Scientist: A histidine sits on a helix of our target, a SirA-like protein from Gammaproteobacteria, and a nanobody is modelled against it and the neighboring strand.

The target is: MIIAKTIDAKGLSCPLPLLKAKQGLHQIDAGECVEVLATDAGSVRDFHAFVALTAHVMVEFLEHQDHYRYVIQKA

The starting nanobody is: QVQLQESGGGLVQPGGSLRLSCAASGLTSSTLAMGWFRQAPGKEREFVAMILRHVDVTDYADSVKGRFTISRDNGKNTVYLQMDSLKPEDTAVYYCAALSRYSKGRVRPSDVDSWGQGTQVTVSS

Predicted starting complex, target first:
Amino acid sequence: MIIAKTIDAKGLSCPLPLLKAKQGLHQIDAGECVEVLATDAGSVRDFHAFVALTAHVMVEFLEHQDHYRYVIQKA
Amino acid sequence: QVQLQESGGGLVQPGGSLRLSCAASGLTSSTLAMGWFRQAPGKEREFVAMILRHVDVTDYADSVKGRFTISRDNGKNTVYLQMDSLKPEDTAVYYCAALSRYSKGRVRPSDVDSWGQGTQVTVSS
Repeated sequence: MIIAKTIDAKGLSCPLPLLKAKQGLHQIDAGECVEVLATDAGSVRDFHAFVALTAHVMVEFLEHQDHYRYVIQKA
Repeated sequence: QVQLQESGGGLVQPGGSLRLSCAASGLTSSTLAMGWFRQAPGKEREFVAMILRHVDVTDYADSVKGRFTISRDNGKNTVYLQMDSLKPEDTAVYYCAALSRYSKGRVRPSDVDSWGQGTQVTVSS
């Protein structure tokens, strides 16, 4: 797993974490991953719904004490 | 250790309906989706349907779209597969599955962390 870009979206409200994740995915090559950190609980629904509609892979989702971590592999 | 137990299989006539249940215990935070696969005699296991754990998003194999419906209960410990308009080609052992990764249209047996024991569905006149 190669994380080509890490996006710190902590403190941002929907839809900003997902918008930044989409921008990051455009900037990397197929097979590479974007890591996104977010604090808004609404991001959980946004990210899972988004990835489920694409060919991208949700490689990892973790709920930490003070943030969420998403790792998405570009198709 | 995730344990999955299927029920609801049986013999049904073409055009009939069955509802499969999968009771889960021991689900971990790494489980992102639950779903169903099936295996007909002489064939490999094939994806049937999945439902995400965190959002009400589902995906279906093309061969079952419009006929099968996946759902889950509160607490997400039980997943159901409602199978309507059953055809002889739906005959298979149906397996409940817990998945640690997902993508649209690309769910494979290798994405499955835990399998149930399987329940037989037979569609015959």

Numbering is sequential along each chain, not by an antibody scheme. How should I read the outcomes?

Colleague: None of these nanobodies has been made or assayed, so structures and binding effects are all predictions. Every change is in the binder, and each mutant is compared with the parent sequence, the best so far.

Scientist: Take histidine 54 to tyrosine with serine 100 to valine. His54, in CDR2, rests on the target's Val44, Phe61 and that histidine, His48. Ser100, in CDR3, grazes target Val59.

Colleague: The pair is computed to be favorable and becomes the parent sequence. Tyr54 keeps the same partners, and Val100 brushes target Met58 and Val59. Either the larger ring or the greasier valine may suit this largely nonpolar surface.

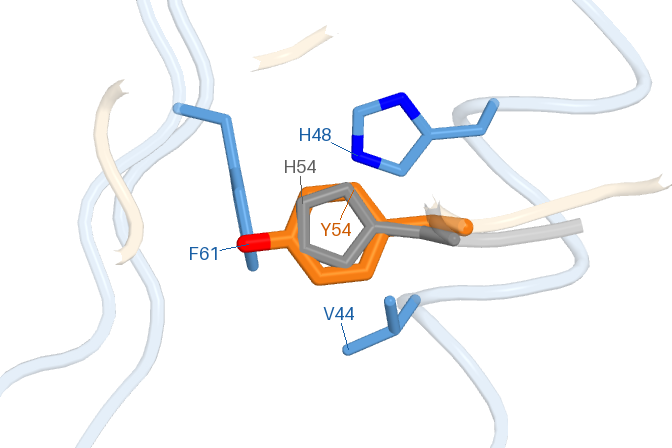
Histidine 54 to tyrosine beside target Val44, His48 and Phe61, with the old side chain gray, the new orange and target residues blue. Each close-up shows one of several predicted models, with close polar atoms joined by dashes; the text goes by what most predictions agree on, which may be fewer bonds.

Scientist: What about serine 29 to valine and lysine 104 to arginine? Ser29, in CDR1, hydrogen-bonds to the backbone of target Glu63, and Lys104 skims target Ala52.

Colleague: That ranks far lower, with no reliable binding geometry. Valine lacks serine's hydroxyl, which may matter, though either change could be responsible.

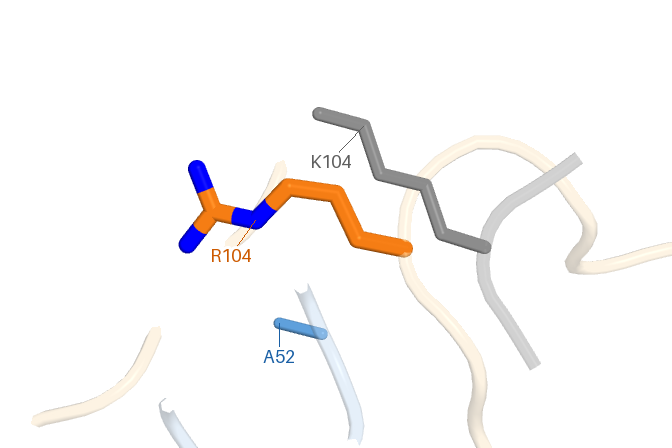
Lysine 104 to arginine near target Ala52.

Scientist: Suppose lysine 104 to arginine comes instead with threonine 31 to isoleucine, where Thr31 has no lasting contact?

Colleague: The modelled interaction gets stronger, and both changes enter the parent sequence. Ile31 stays uninvolved, while Arg104 lies along target Leu53, Thr54 and Ala55, bonding backbone to backbone with Thr54. Binder Tyr102 gains packing on His48, though Val55 leaves target Arg45 and Ser103 loses its hydrogen bonds to the target backbone. Arginine evidently fits, which points to Val29 in the previous mutant.

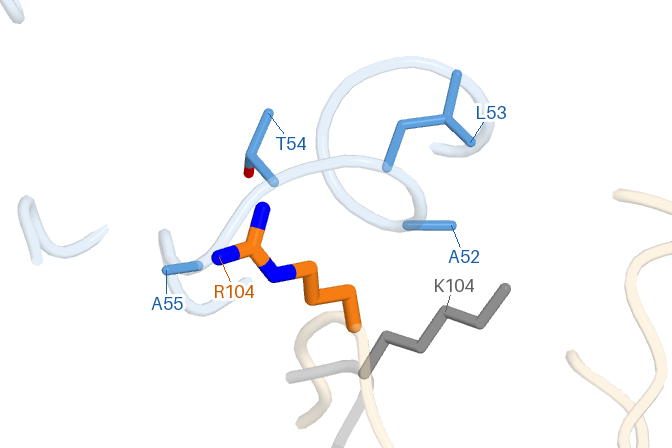
Lysine 104 to arginine by target Ala52, Leu53, Thr54 and Ala55.

Scientist: Consider tyrosine 54 to arginine, valine 57 to threonine, tyrosine 102 to valine and arginine 104 to leucine. Binder Val57 sits on target Ala52. Tyr102 hydrogen-bonds to target His48 and its backbone, lies against Val51, Ala52 and Met58, and pairs backbones with Met58.

Colleague: They are computed to be highly unfavorable, and no placement is trustworthy. Removing both tyrosines probably strips away too much packing.

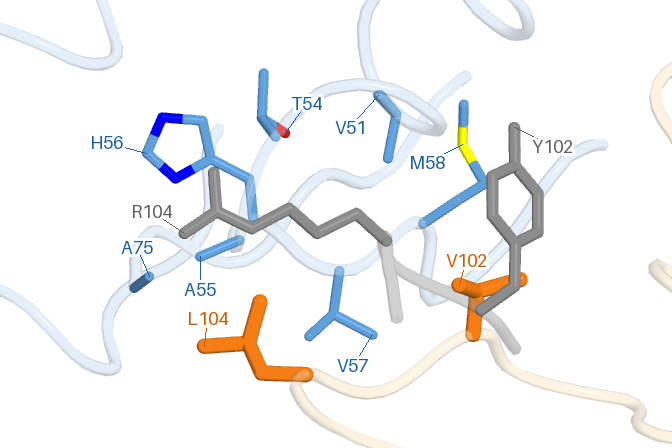
Tyrosine 102 to valine and arginine 104 to leucine, overlaid on the parent pose near target Val51, Thr54 and Met58.

Scientist: And serine 30 to arginine, valine 55 to isoleucine, valine 57 to isoleucine and valine 107 to alanine? Val55 touches target His48 and Ala49, Val57 touches target Ala52, and the others make no consistent contact.

Colleague: This mutant ranks higher and is the new parent sequence. Ile55 also reaches target Arg45, Ile57 only brushes Ala49 and Ala52, and Tyr54 loses target Val44. Arg30 and Ala107 stay uninvolved. Slightly longer nonpolar chains may fit the helix better, but no change is isolated.

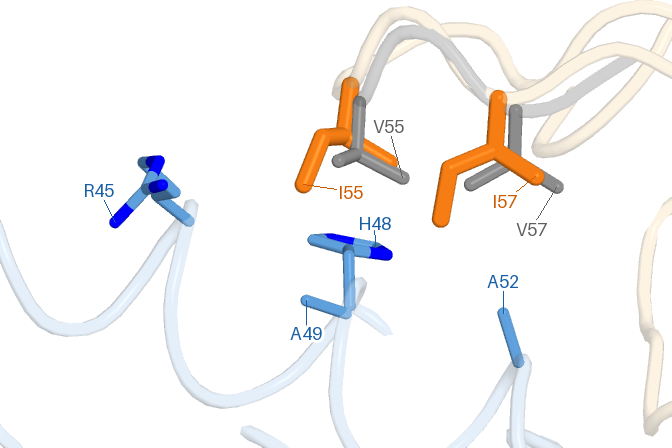
Valine 55 and valine 57 to isoleucine against target Arg45, His48, Ala49 and Ala52.

Scientist: How about leucine 52 to phenylalanine with tyrosine 54 to glycine? Leu52 just reaches target Ala52, and Tyr54 covers target His48 and Phe61.

Colleague: It ranks much lower and finds no dependable pose. Glycine likely leaves those rings uncovered, and phenylalanine may crowd the helix.

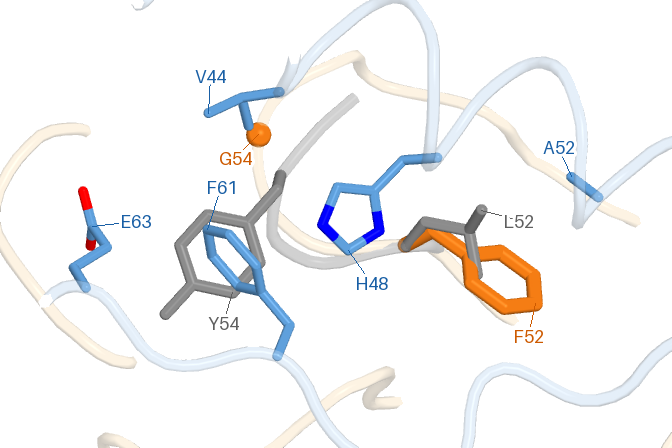
Tyrosine 54 to glycine and leucine 52 to phenylalanine, overlaid on the parent pose near target His48, Ala52 and Phe61.

Scientist: In CDR3, take arginine 101 to lysine, tyrosine 102 to serine, serine 103 to glycine and arginine 104 to lysine. Arg101 lies on target Val57 and Val59, Ser103 on that Val57, and the others hold the helix end.

Colleague: The modelled interaction gets far weaker, leaving the placement uncertain. Every side chain shrinks, and serine presumably cannot span helix and strand as tyrosine does.

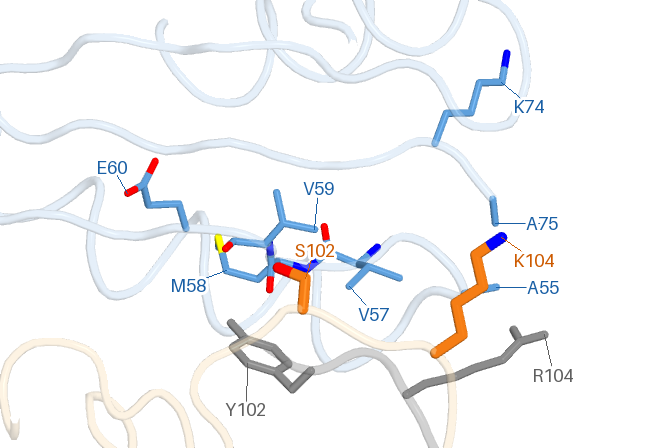
Tyrosine 102 to serine and arginine 104 to lysine, overlaid on the parent pose near target Ala55, Val57 and Met58.

Scientist: What of tyrosine 54 to threonine, at target His48 and Phe61, with valine 100 to isoleucine, where valine grazes target Met58 and Val59?

Colleague: That is computed to be very unfavorable. The nanobody docks differently, with Thr54 skimming target Asp46 and Ile100 making no stable contact. Losing the ring may unseat CDR2.

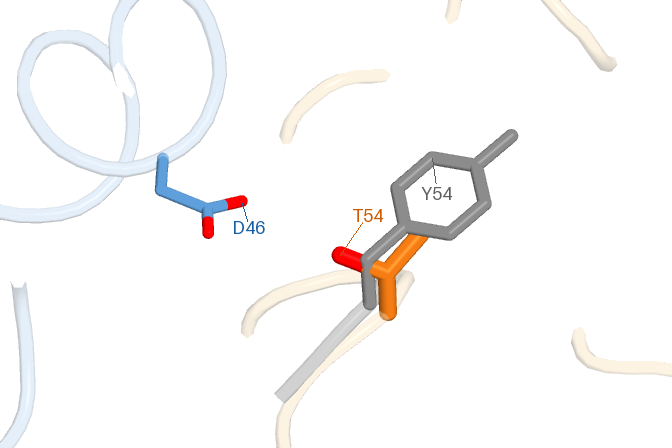
Tyrosine 54 to threonine near target Asp46, with the old binder overlaid on the new pose.

Scientist: Try leucine 32 to aspartate and tyrosine 102 to lysine. Leu32 nestles against target Met58 and Phe61, while Tyr102 bonds to target His48.

Colleague: The mutant ranks far lower, without a credible pose. Both changes put charge against nonpolar surface, where shedding water is probably costly.

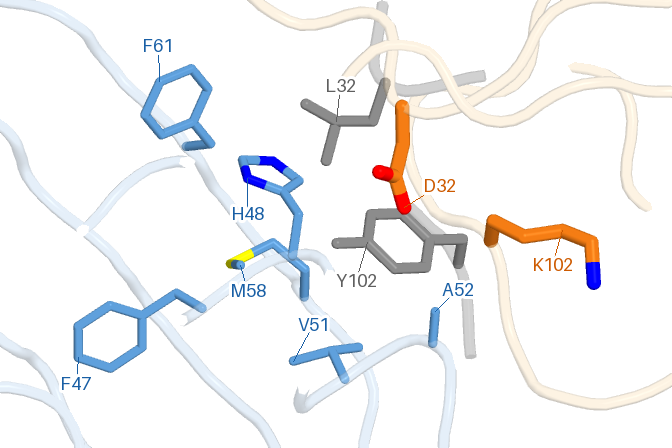
Tyrosine 102 to lysine and leucine 32 to aspartate near target His48, Val51, Met58 and Phe61.

Scientist: And tyrosine 102 to isoleucine with serine 103 to alanine, where the old residues meet target His48 and Val57, respectively?

Colleague: The modelled interaction gets much weaker. Ile102 keeps target Val51, Met58 and the backbone pairing, and Ala103 keeps Val57, but the contacts with His48 and Ala52 vanish. That suggests nonpolar bulk cannot replace tyrosine's reach and hydroxyl.

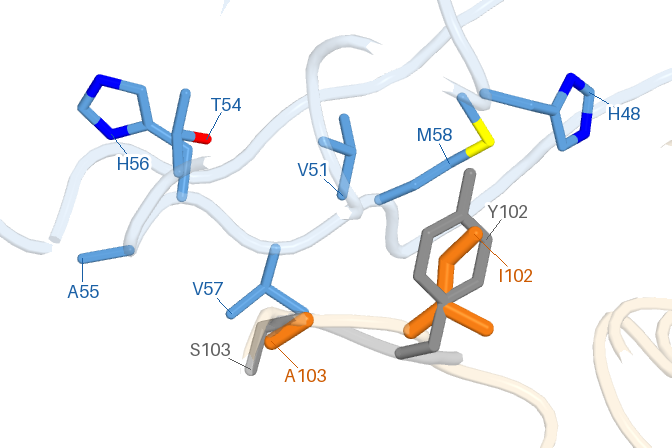
Tyrosine 102 to isoleucine and serine 103 to alanine by target His48, Val51, Val57 and Met58.

Scientist: What about arginine 101 to leucine and serine 103 to isoleucine? Both old residues lean on target Val57, and Arg101 also on Val59.

Colleague: These are computed to be strongly unfavorable, with no convincing pose. Although the partners are nonpolar, branched side chains may not fit this loop.

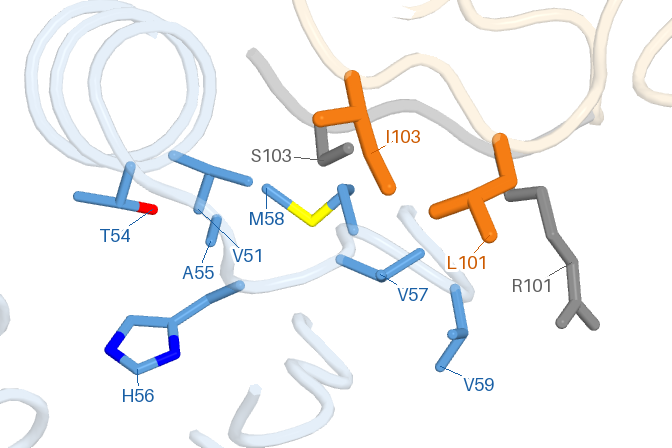
Serine 103 to isoleucine and arginine 101 to leucine, overlaid on the parent pose near target Val57 and Val59.

Scientist: Suppose we have tyrosine 54 to glycine and tyrosine 102 to aspartate, replacing both rings that touch target His48?

Colleague: It ranks far lower, and the docking is unresolved. His48 would lose much of its cover, and aspartate would face nonpolar neighbors.

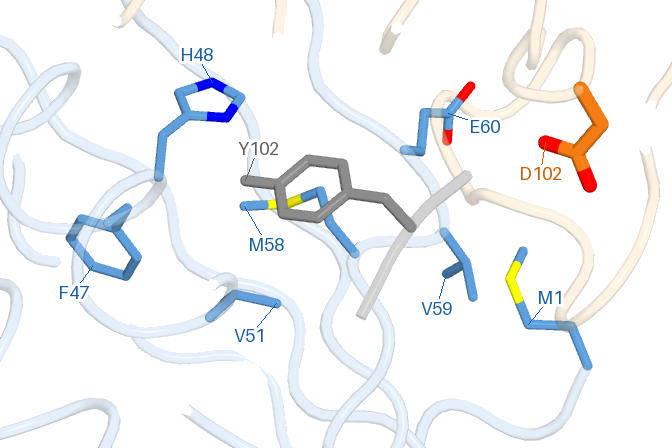
Tyrosine 102 to aspartate, overlaid on the parent pose near target His48, Val51 and Met58.

Scientist: Take tyrosine 54 back to histidine, at target His48 and Phe61, plus serine 103 to lysine, at target Val57.

Colleague: The modelled interaction gets far weaker. Both keep their partners, but Tyr102 loses its bond to the His48 side chain. Arg104 gains target Ala52 while losing Ala55 and its backbone bond to Thr54. Lysine may be nudging CDR3 out of place, though histidine could contribute.

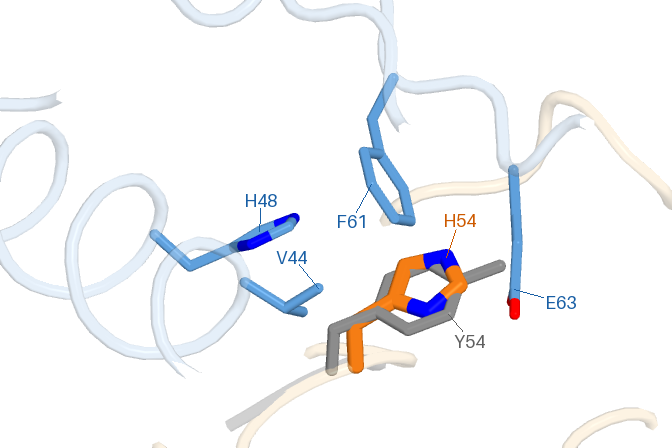
Tyrosine 54 to histidine near target Val44, His48, Phe61 and Glu63.

Scientist: How do leucine 52 to methionine and isoleucine 55 to tryptophan fare? Leu52 grazes target Ala52, and Ile55 fits against target Arg45, His48 and Ala49.

Colleague: They rank much lower, with no reliable placement. Tryptophan may be too bulky for a spot that accepts valine and isoleucine.

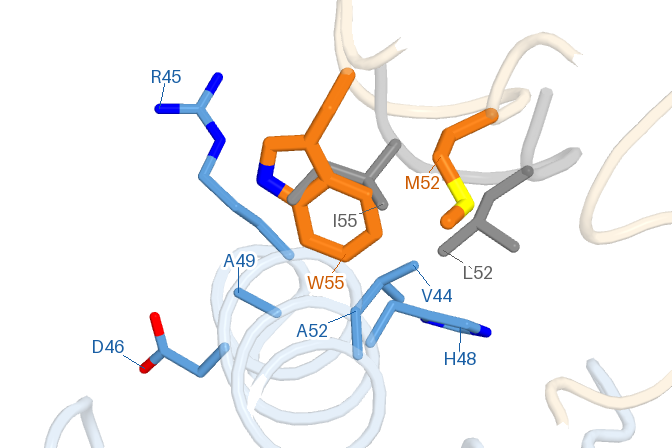
Isoleucine 55 to tryptophan and leucine 52 to methionine by target Arg45, His48, Ala49 and Ala52.

Scientist: Consider leucine 32 to aspartate, valine 100 to threonine, tyrosine 102 to histidine and serine 103 to glycine. The old residues all touch the target strand between Val57 and Phe61.

Colleague: Together they are computed to be highly unfavorable, and the pose is undetermined. Added polarity probably suits that greasy strand poorly, and histidine lacks tyrosine's reach.

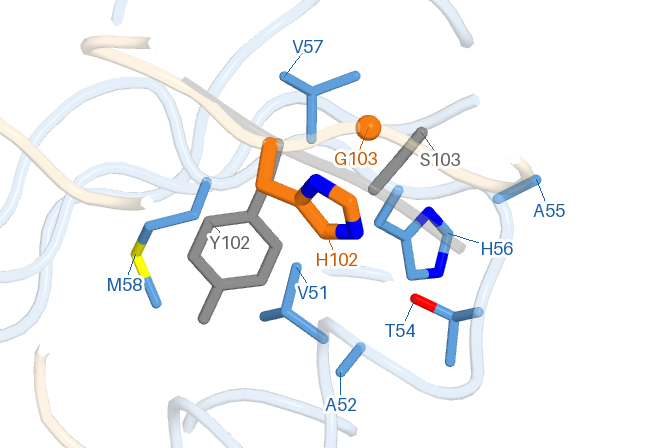
Tyrosine 102 to histidine and serine 103 to glycine, overlaid on the parent pose near target Val51, Val57 and Met58.

Scientist: What about isoleucine 31 back to threonine with serine 103 to lysine? Ile31 has no regular partner, and Ser103 touches target Val57.

Colleague: The mutant ranks far lower. The nanobody shifts, Lys103 skims target Ala52 and Thr54, and Thr31 stays unengaged. CDR1 gains contacts with target Val59 and Phe61, but Arg101 loses Val59 and Tyr102 loses its hydrogen bonds to His48. Again, lysine may be too long here.

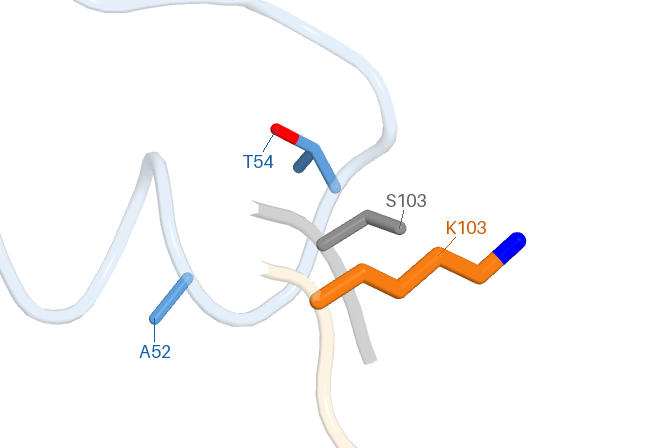
Serine 103 to lysine near target Ala52 and Thr54, with the old binder overlaid on the new pose.

Scientist: And tyrosine 54 to isoleucine, at target His48 and Phe61, with proline 109 to alanine, which has no persistent contact?

Colleague: The modelled interaction gets much weaker. Ile54 keeps both partners, and binder Ile57 even settles onto target Ala49 and Ala52, so contacts don't explain it. Tyrosine's flat ring or proline's stiffness may matter.

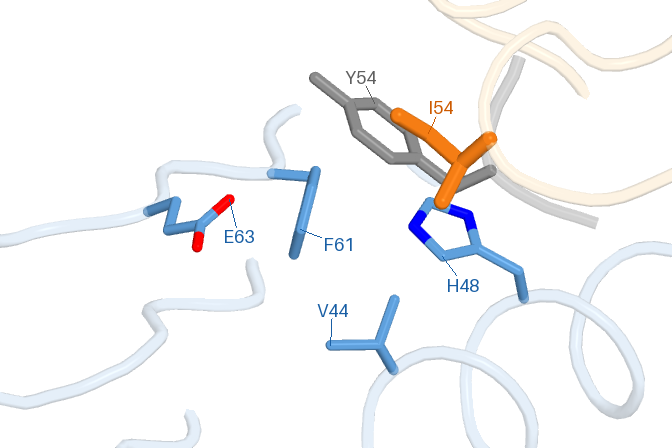
Tyrosine 54 to isoleucine near target Val44, His48, Phe61 and Glu63.

Scientist: Try valine 100 to lysine and arginine 101 to phenylalanine. Val100 brushes target Met58 and Val59, and Arg101 covers target Val57 and Val59.

Colleague: The pair is computed to be very unfavorable. Both keep those partners, binder Ile57 sits more firmly on the helix, and Arg104 loses target Ala55. These small differences leave the drop largely unexplained.

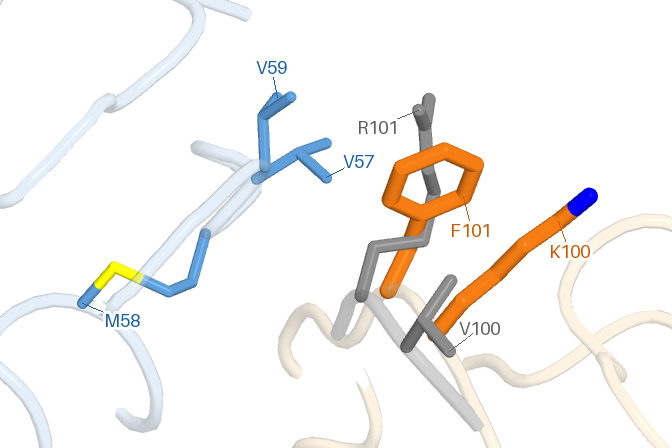
Arginine 101 to phenylalanine and valine 100 to lysine along target Val57, Met58 and Val59.

Scientist: What about serine 29 to phenylalanine and isoleucine 57 to leucine? Ser29 now grazes target Phe61, and Ile57 grazes target Ala49 and Ala52.

Colleague: It ranks far lower. Phe29 still only brushes Phe61, and Leu57 retains just its slight touch on Ala52. The contacts offer little explanation.

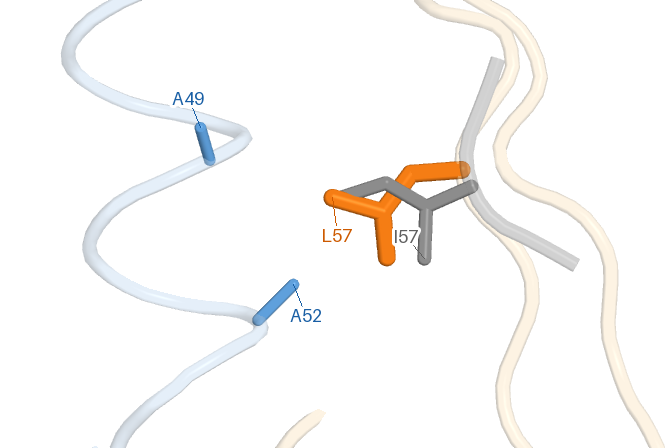
Isoleucine 57 to leucine near target Ala49 and Ala52.

Scientist: Which design is best overall?

Colleague: The parent sequence carrying Arg30, Ile31, Tyr54, Ile55, Ile57, Val100, Arg104 and Ala107. It ranks far higher than the start, with a confidently predicted interface.

Its sequence is: QVQLQESGGGLVQPGGSLRLSCAASGLTSRILAMGWFRQAPGKEREFVAMILRYIDITDYADSVKGRFTISRDNGKNTVYLQMDSLKPEDTAVYYCAALVRYSRGRARPSDVDSWGQGTQVTVSS

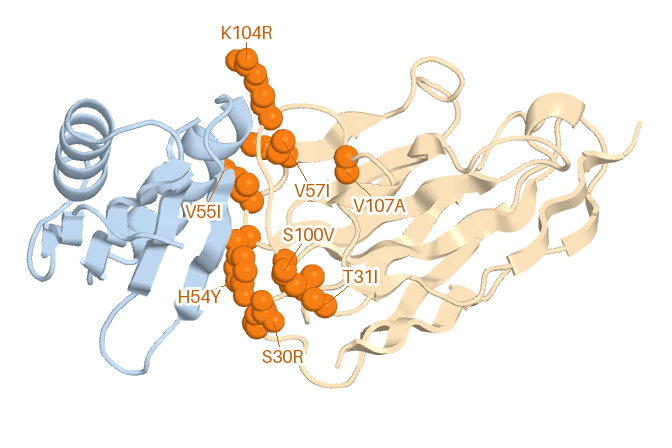
The final complex, with the target pale blue, the binder pale orange and side chains that differ from the start as orange spheres.

Scientist: So what does this target want?

Colleague: The predictions favor tyrosine at binder position 102, hydrogen-bonding to target His48 while pairing backbones with Met58. They favor another tyrosine at 54, over target His48 and Phe61, with nonpolar Leu32 against the strand and Ile55 against the helix. In CDR3, they favor a small Ser103 between Arg101, on the target's strand valines, and Arg104, at the helix end.

They argue against replacing either tyrosine or Ser29, placing charge at 32 or 102, and adding bulk at 103 or tryptophan at 55. Since changes always come in groups, each single-position preference remains an inference.